# Side-chain changes in a nanobody against a UTRA domain

A phenylalanine on a β-strand, accompanied by a tyrosine, threonines and several charged residues, marks the site studied on this UTRA domain-containing protein from Actinomycetes.

Target sequence: MACAARYYRPEHVEGTPITDPKPGTATPGGGFAVLTVQGLEPDHMTETIRARMPTPEEVDELELPSGEPVVVLHRTTFTVEDVPVEFARGVHAASRFAWTYSFQIPD

Starting nanobody (VHH) sequence: QVQLQESGGGLVQPGGSLRLSCAASGSISDIDVMGWYRQDPGKGRELVALIIITGVIYYAGSVKGRFTISRDNAKNTVYLEMSSLKPEDTAVYYCNAITFDVKGTEHDFWGQGTQVTVSS

Structure prediction before any mutation:
């Protein structure tokens, strides 16, 4: 399995502790805490999920059996003004992960 | 390792148009985000526009409606079509690319910059 990397655009986090984050303040999920301190509050996100065959590097790193695909998740987080403040990518072995979503059907 | 080469800058009159190009080369895997920043003397770099591999596009408010970002995946090239140029658009424009390695670590790549000057 591969963990998603979080990316913080320098113009949104410059001069904050996020530029060299520590666990619990700016680590997984920590981007929200730093952005809230700076007044850039996350509001909504999109996720794009794609299946594909892995690269050779992904096969080695994830120890994938022959023929196993990966699922790539891209997440973009936005402020209420639609300013993108975080981009994340995860690469997952398809046999080892499932995603479950629960939501109300909008009118 | 990704190398970025910008082109298309120059001198134009107010109201004019320019098209910037940024070609990516080197060890090319998926480039997750490509975009354009600009820098005035004495200021930090300002995000102008970006395009995410998923198709999401963002424009800074100061350029929305005047600039268009696009990407040619076959050529690993990103474009910034600038119209209705104003003196305030004068800056060095930098191409930026972001990749993620297999461990999930992000890598930032920058071009050398191309000068855009809008002057009568």
């Amino acid at each position: 399995m591969a963990c998603a990397a979080r990316y913080y655009r320098p113009e949104h986090v410059e001069g904050t502790p996020i530029t060299d984050p520590k666990p619990g303040t700016a680590t997984p999920g920590g981007g929200f805490a730093v952005l809230t301190v700076q007044g850039l509050e996350p509001d909504h996100m999109t996720e794009t999920i794609r299946a594909r065959m892995p690269t050779p590097e992904e096969v080695d790193e994830l120890e994938l059996p022959s023929g196993e695909p990966v699922v790539v998740l891209h997440r973009t987080t936005f402020t209420v003004e639609d300013v993108p403040v975080e981009f994340a990518r995860g690469v997952h072995a398809a046999s080892r992960f499932a995603w479950t979503y629960s939501f109300q059907i909008p009118d | 390792q990704v190398q970025l080469q910008e082109s298309g800058g120059g001198l134009v009159q107010p109201g004019g148009s320019l098209r910037l190009s940024c070609a990516a080369s080197g060890s090319i895997s998926d480039i997750d985000v490509m975009g354009w920043y600009r820098q005035d003397p004495g200021k930090g770099r300002e995000l102008v526009a970006l395009i995410i591999i998923t198709g999401v596009i963002y424009y800074a408010g100061s350029v929305k409606g005047r600039f268009t970002i696009s990407r040619d995946n076959a050529k690993n090239t990103v474009y910034l079509e600038m119209s209705s140029l104003k003196p305030e658009d004068t800056a060095v424009y930098y191409c930026n690319a972001i990749t993620f390695d297999v461990k999930g670590t992000e890598h930032d790549f920058w071009g050398q910059g191309t000068q855009v000057t809008v002057s009568s």

No laboratory measurements were made, and every structure and outcome came from computational prediction. Residues are numbered sequentially along each chain, without an antibody numbering scheme.

In the starting model, that phenylalanine, target F87, lay against binder V33, L50 and I52, while CDR3 reached target Y7, R89 and the helical glutamates E57, E58 and E61. Each candidate was compared with its parent, the best design up to that point.

## 1. S29->F

S29->F in CDR1 left predicted binding unchanged. The serine had no stable partner, whereas the phenylalanine rested against target E57. A ring beside a charged side chain may offer little hydrophobic burial, and the mutation was not kept.

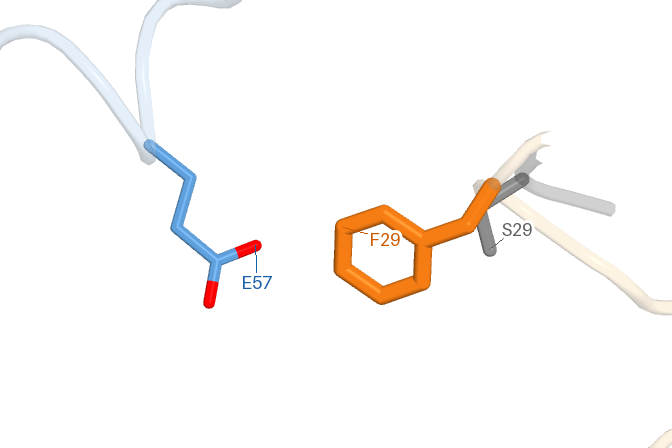
S29->F near target E57, with the old side chain in gray, the new one in orange and the target in blue. Throughout, dashed lines are the polar contacts of just the one model drawn; the text counts only contacts that most of the models share.

## 2. F100->L

F100->L in CDR3 came out level in the prediction and was set aside. Leucine kept the side-chain contact and backbone hydrogen bond with target R89, and exchanged target A5 for F87. The pose shifted, bringing binder L47 against target L35 but breaking, among other contacts, the hydrogen bond from binder D32 to target H74. These gains and losses may have cancelled.

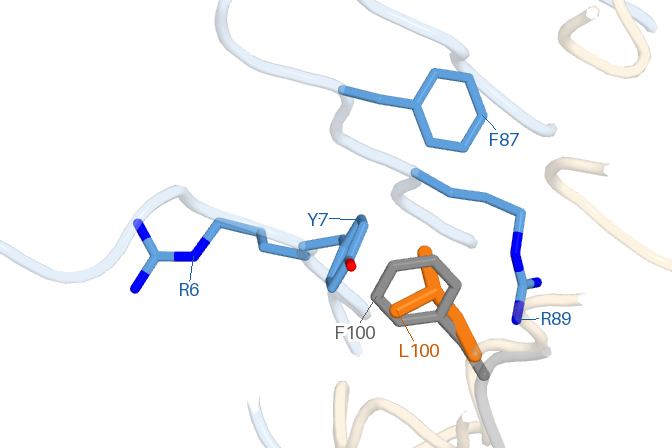
F100->L among target R6, Y7, F87 and R89.

## 3. G104->R

With G104->R in CDR3, the modelled interaction stayed about the same. Glycine had only grazed target A4 and A5, and arginine found no lasting partner in the shifted pose. The starting design remained the parent.

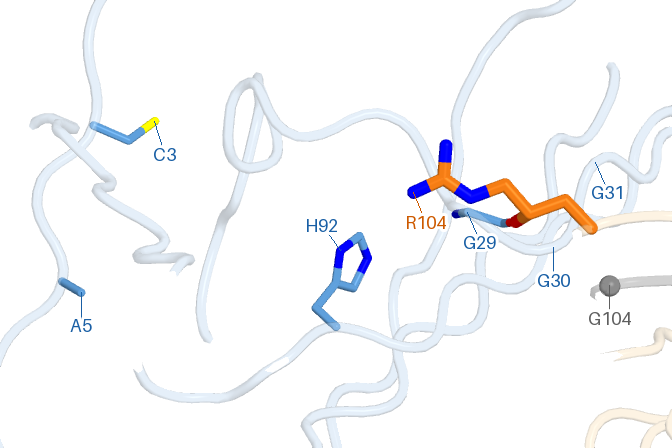
G104->R with target C3, A5, G29, G30, G31 and H92.

## 4. S29->F + D30->E + V56->I

S29->F + D30->E + V56->I was predicted to strengthen binding and became the parent. Both CDR1 positions had lacked stable contacts, but F29 now lay against target R52 and T55, and the longer acid E30 formed salt bridges with target R50 and R52. In CDR2, position 56 moved from target F78 to T46. Binder I98 and E106 lost their packing against target Y7 as the pose shifted.

S29->F alone had made no difference, so the gain presumably needed at least one of the other mutations.

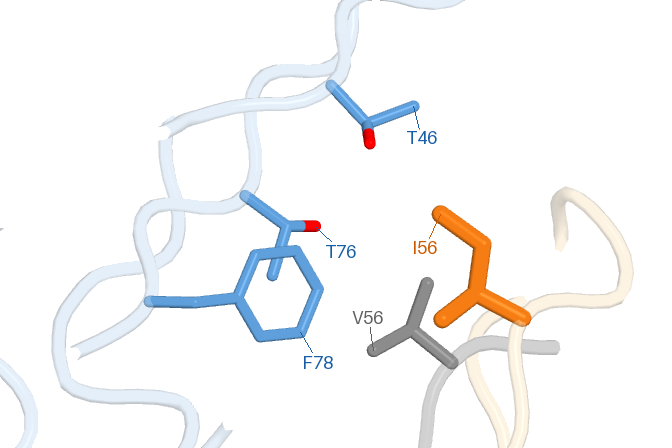
V56->I beside target T46, T76 and F78.

## 5. I52->L

I52->L in CDR2 had no clear effect on predicted binding and was not retained. Both isomers sat against target T76 and F87, suggesting that this patch accepted an aliphatic side chain with either branching pattern.

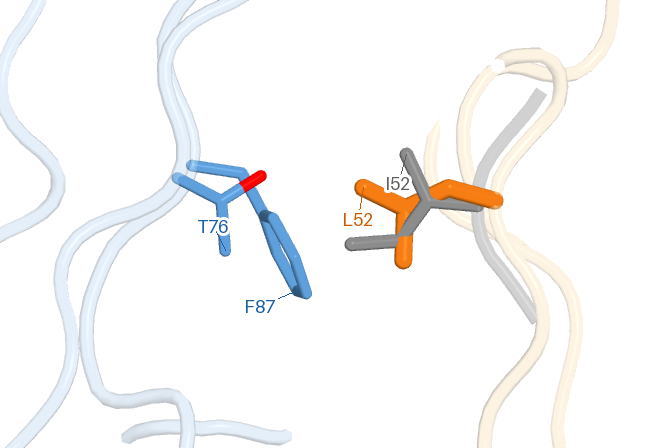
I52->L beside target T76 and F87.

## 6. E30->D

The reversion E30->D tied with the parent in the prediction. The shorter acid lost the salt bridges to target R50 and R52, and binder F29 left target R52 and T55 as the pose moved. Those CDR1 contacts therefore seemed dispensable. This hinted at a role for I56 in candidate 4, although V56->I was never tested alone. The parent kept E30.

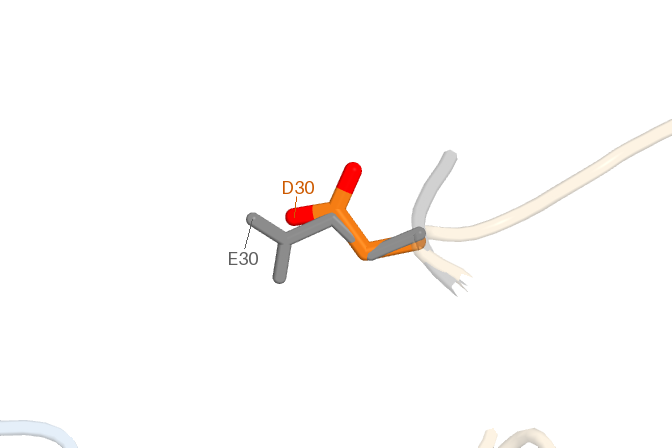
E30->D, with no target residue near enough to be drawn.

## 7. Y58->F

Y58->F in CDR2 neither strengthened nor weakened the modelled interaction. The pose shifted, but phenylalanine covered the same target loop residues, D82, V83 and P84. The tyrosine hydroxyl thus appeared to add little, and Y58 stayed.

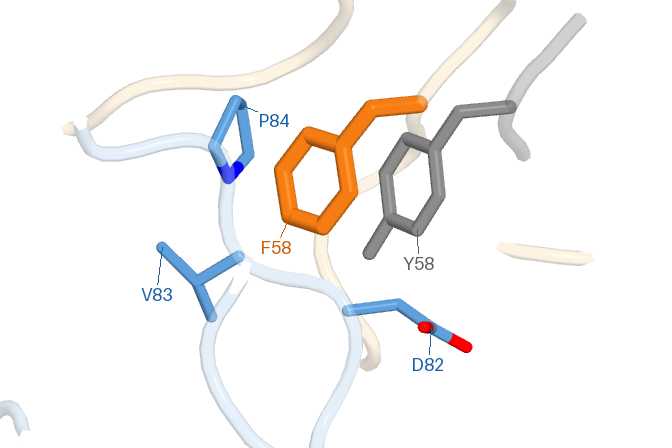
Y58->F beside target D82, V83 and P84.

## 8. Y58->L + V102->D + G104->R

Y58->L + V102->D + G104->R came out far behind in the prediction and was discarded. The nanobody could not be placed reliably, so only the parent's contacts offered clues. Binder V102 had lain against target E57, E58 and E61, where an aspartate would probably be repelled, and leucine removed the ring that had covered target D82 to P84. G104->R had been neutral in the starting design, making the other two mutations the likelier causes.

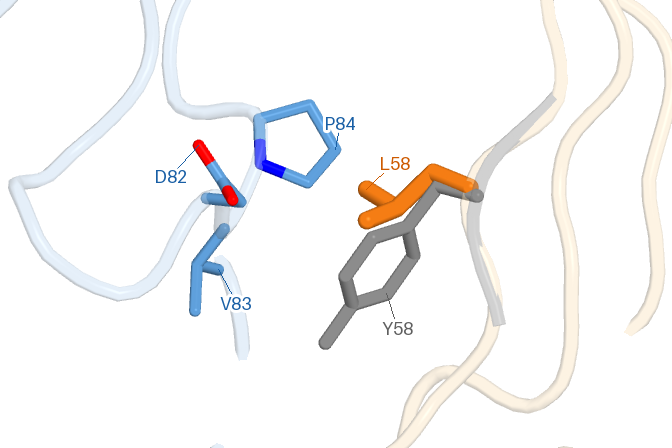
Y58->L, laid onto the parent's pose, with target D82, V83 and P84.

## 9. I53->Y

I53->Y in CDR2 was predicted to weaken binding and was dropped. Isoleucine had rested on target H74, whereas tyrosine only brushed target R50. The pose moved, and binder E30 lost its salt bridge to target R52. The larger, flat ring probably fitted poorly where the compact side chain had been.

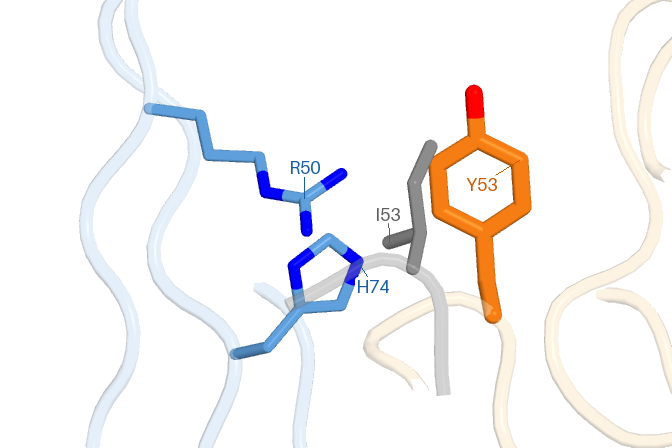
I53->Y near target R50 and H74.

## 10. L50->N + Y58->N + F100->W

With L50->N + Y58->N + F100->W, the modelled interaction got much weaker, and the parent stood. No dependable pose emerged. In the parent, binder L50 and F100 both touched target F87, F100 also engaged target R89, and Y58 covered the target loop at D82 to P84. The asparagines may have removed needed nonpolar surface, or tryptophan may have crowded the site, but these effects could not be separated.

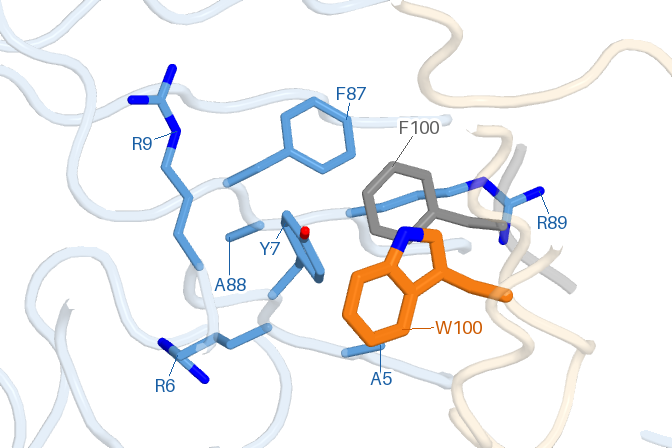
F100->W with nearby target residues, including A5, Y7, F87 and R89.

## 11. D101->Y

D101->Y in CDR3 left predicted binding much as it was and was not carried forward. Aspartate had bonded to target R89 through the backbone, while tyrosine lay along R89 and hydrogen-bonded to it and to target R52. In the shifted pose, binder I98 and F100 gained contact with target Y7, but F100 left target F87 and binder V102 left target E57. The richer local contacts may have been offset by such losses.

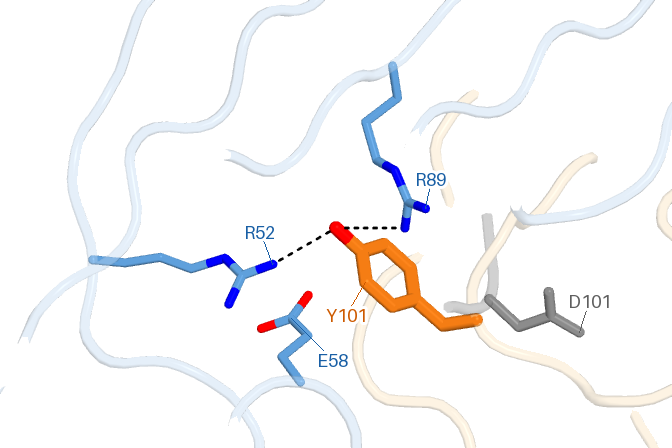
D101->Y among target R52, E58 and R89.

## 12. L50->I + T54->R + T105->K

L50->I + T54->R + T105->K fell behind the parent in the prediction and was rejected. Position 50 lost target F87 and only skimmed target Y7. Binder T54 had fitted against target T48 and H74, whereas arginine kept T48 but brought its positive charge close to target R50. Position 105 had no stable contact before or after. Charge repulsion and lost packing were both plausible causes.

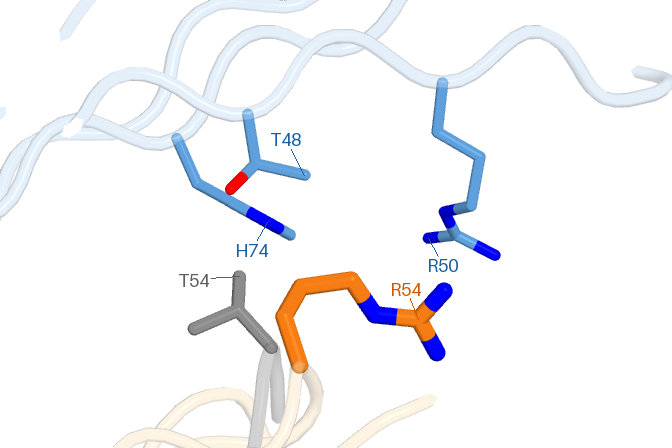
T54->R near target T48, R50 and H74.

## 13. L50->I + I56->R + G104->Y

L50->I + I56->R + G104->Y was predicted to weaken binding greatly and was also rejected. The pose was too uncertain to assign new contacts. Binder L50 had touched target F87, I56 had touched target T46, and G104 had been free. Isoleucine at 50 was shared with candidate 12, but a long, charged residue at 56 or a bulky ring in place of flexible glycine could also have contributed.

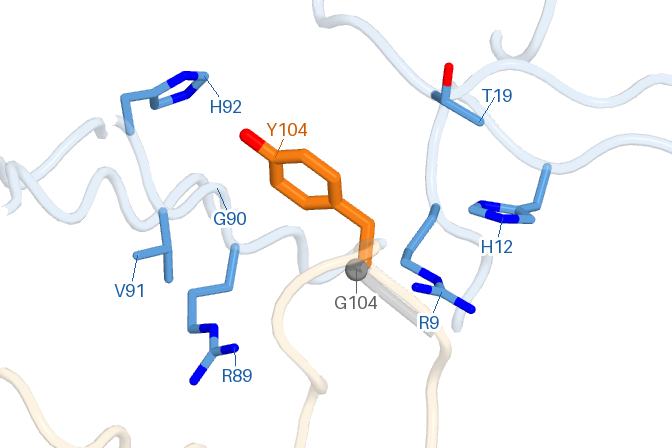
G104->Y, laid onto the parent's pose, with target residues including R9, H12, R89 and H92.

## 14. E106->I

With E106->I in CDR3, the modelled interaction got stronger, and this candidate became the parent. Glutamate had made only marginal contact with target Y7, whereas isoleucine lay along the target strand at A5, R6 and Y7. A branched nonpolar side chain probably suited the alanine and the aromatic ring better than a carboxylate did. The gain came even though the shifted pose broke the salt bridge from binder E30 to target R52 and the backbone hydrogen bond between binder D101 and target R89.

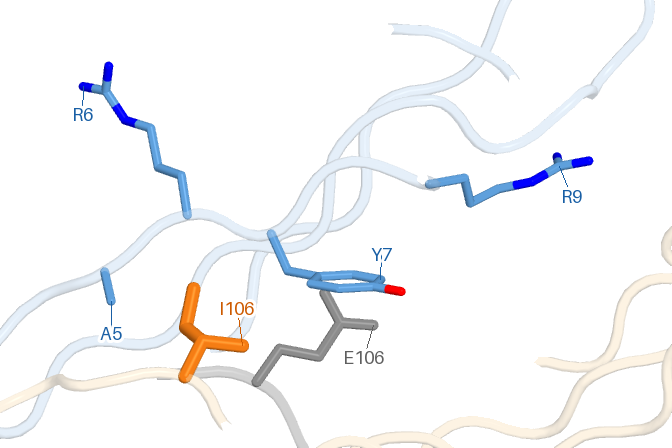
E106->I beside target A5, R6, Y7 and R9.

## 15. L50->H + K103->P + D108->E

L50->H + K103->P + D108->E came out behind in the prediction and was not kept. Histidine gave up target F87 for a hydrogen bond to target R9 and contact with P84. Lysine had lain against target E61, which proline scarcely reached, while position 108 kept its hydrogen bond to target Y7. Binder Y37 also gained a hydrogen bond to target R9. The new polar contacts apparently did not make up for lost packing or for proline's constraint on the loop.

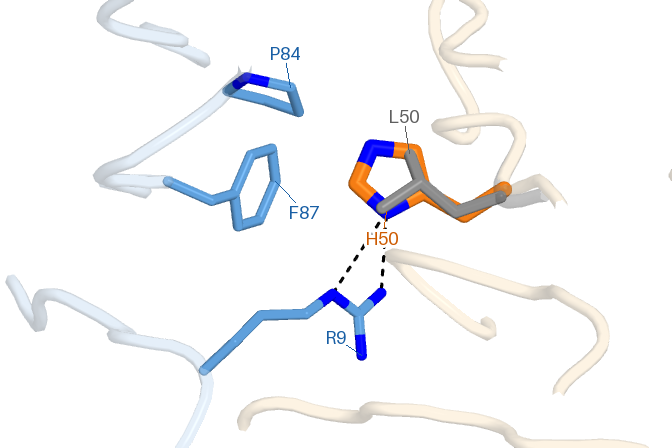
L50->H among target R9, P84 and F87.

## 16. V33->I

V33->I in CDR1 came out ahead in the prediction and gave the next parent. Isoleucine kept valine's contact with target F87 and also reached target Y7, as did binder F100. The extra carbon probably filled space between the target's two aromatic rings.

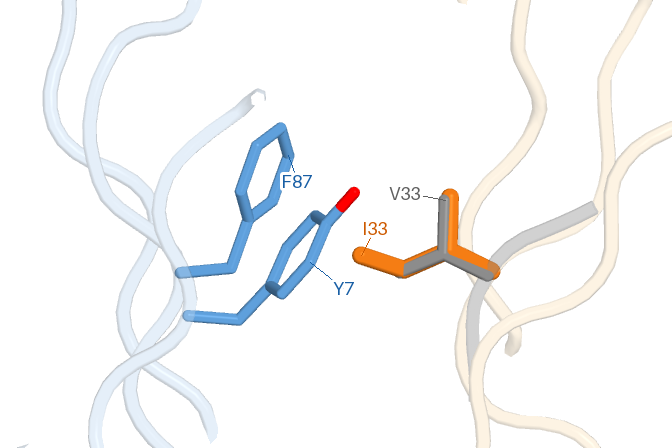
V33->I beside target Y7 and F87.

## 17. F29->Q + E30->D + G104->L

F29->Q + E30->D + G104->L weakened the modelled interaction and was discarded. Glutamine only grazed target T55, where phenylalanine had covered both R52 and T55. Position 30 lost its faint contacts with target R52 and R89. Leucine settled against target A4 and A5, but neighbouring binder K103 exchanged its salt bridge with target E61 for simple packing. Since E30->D had been neutral in an earlier parent, the other mutations were the likelier causes, though neither was isolated.

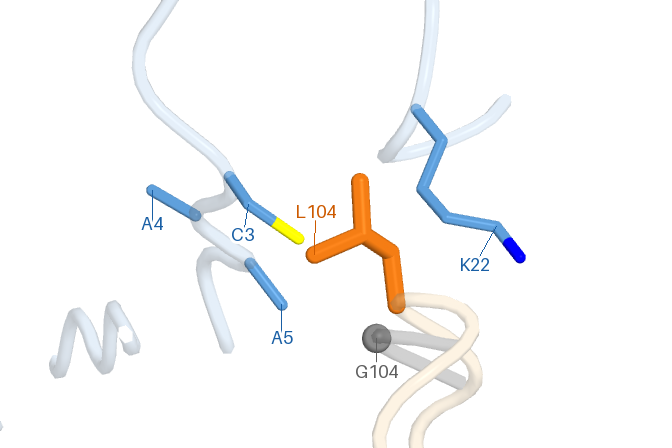
G104->L near target C3, A4, A5 and K22.

## Final design

Candidate 16 was the best overall, carrying S29->F + D30->E + V33->I + V56->I + E106->I. It came out far ahead of the starting design in the prediction, with a confidently modelled interface.

Final sequence: QVQLQESGGGLVQPGGSLRLSCAASGSIFEIDIMGWYRQDPGKGRELVALIIITGIIYYAGSVKGRFTISRDNAKNTVYLEMSSLKPEDTAVYYCNAITFDVKGTIHDFWGQGTQVTVSS

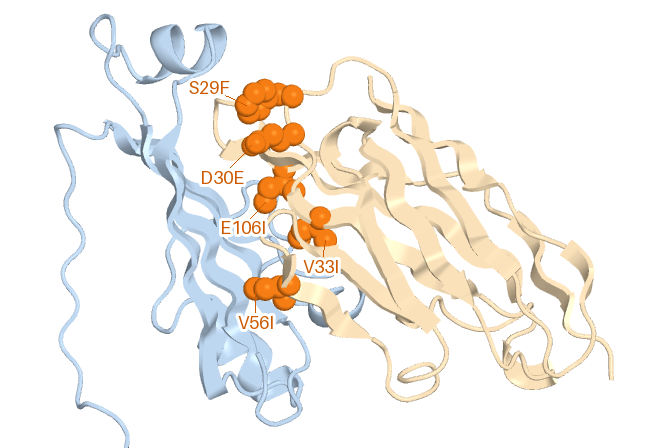
The final complex, with the target in pale blue, the binder in pale orange and the side chains that differ from the start as orange spheres.

## What the predictions favored

The predictions favored nonpolar coverage of target F87 and the strand from A5 to Y7, supplied by binder I33, L50, I52, I98, F100 and I106. Isoleucine at 33 and at 106 had the clearest support, because each improved predicted binding as a single mutation. Leucine was tolerated at 52 and 100.

Around this core, the favored binder had compact I53 and T54 on the side facing target H74, I56 against target T46 and F78, and an aromatic ring at 58 over target V83 and P84. Uncharged V102 and positive K103 met the target's helical glutamates. Binder F29 and E30 arrived in a favorable combination, but their individual value remained uncertain.

The predictions argued against tyrosine at binder position 53. With less certainty, because the mutations came in groups, they also argued against replacing L50, removing the ring at 58, placing arginine at 54 or 56, and putting an acid at 102. Added hydrogen bonds and salt bridges did not reliably help, whereas extending hydrophobic contact from positions 33 and 106 toward target Y7 was predicted to strengthen binding.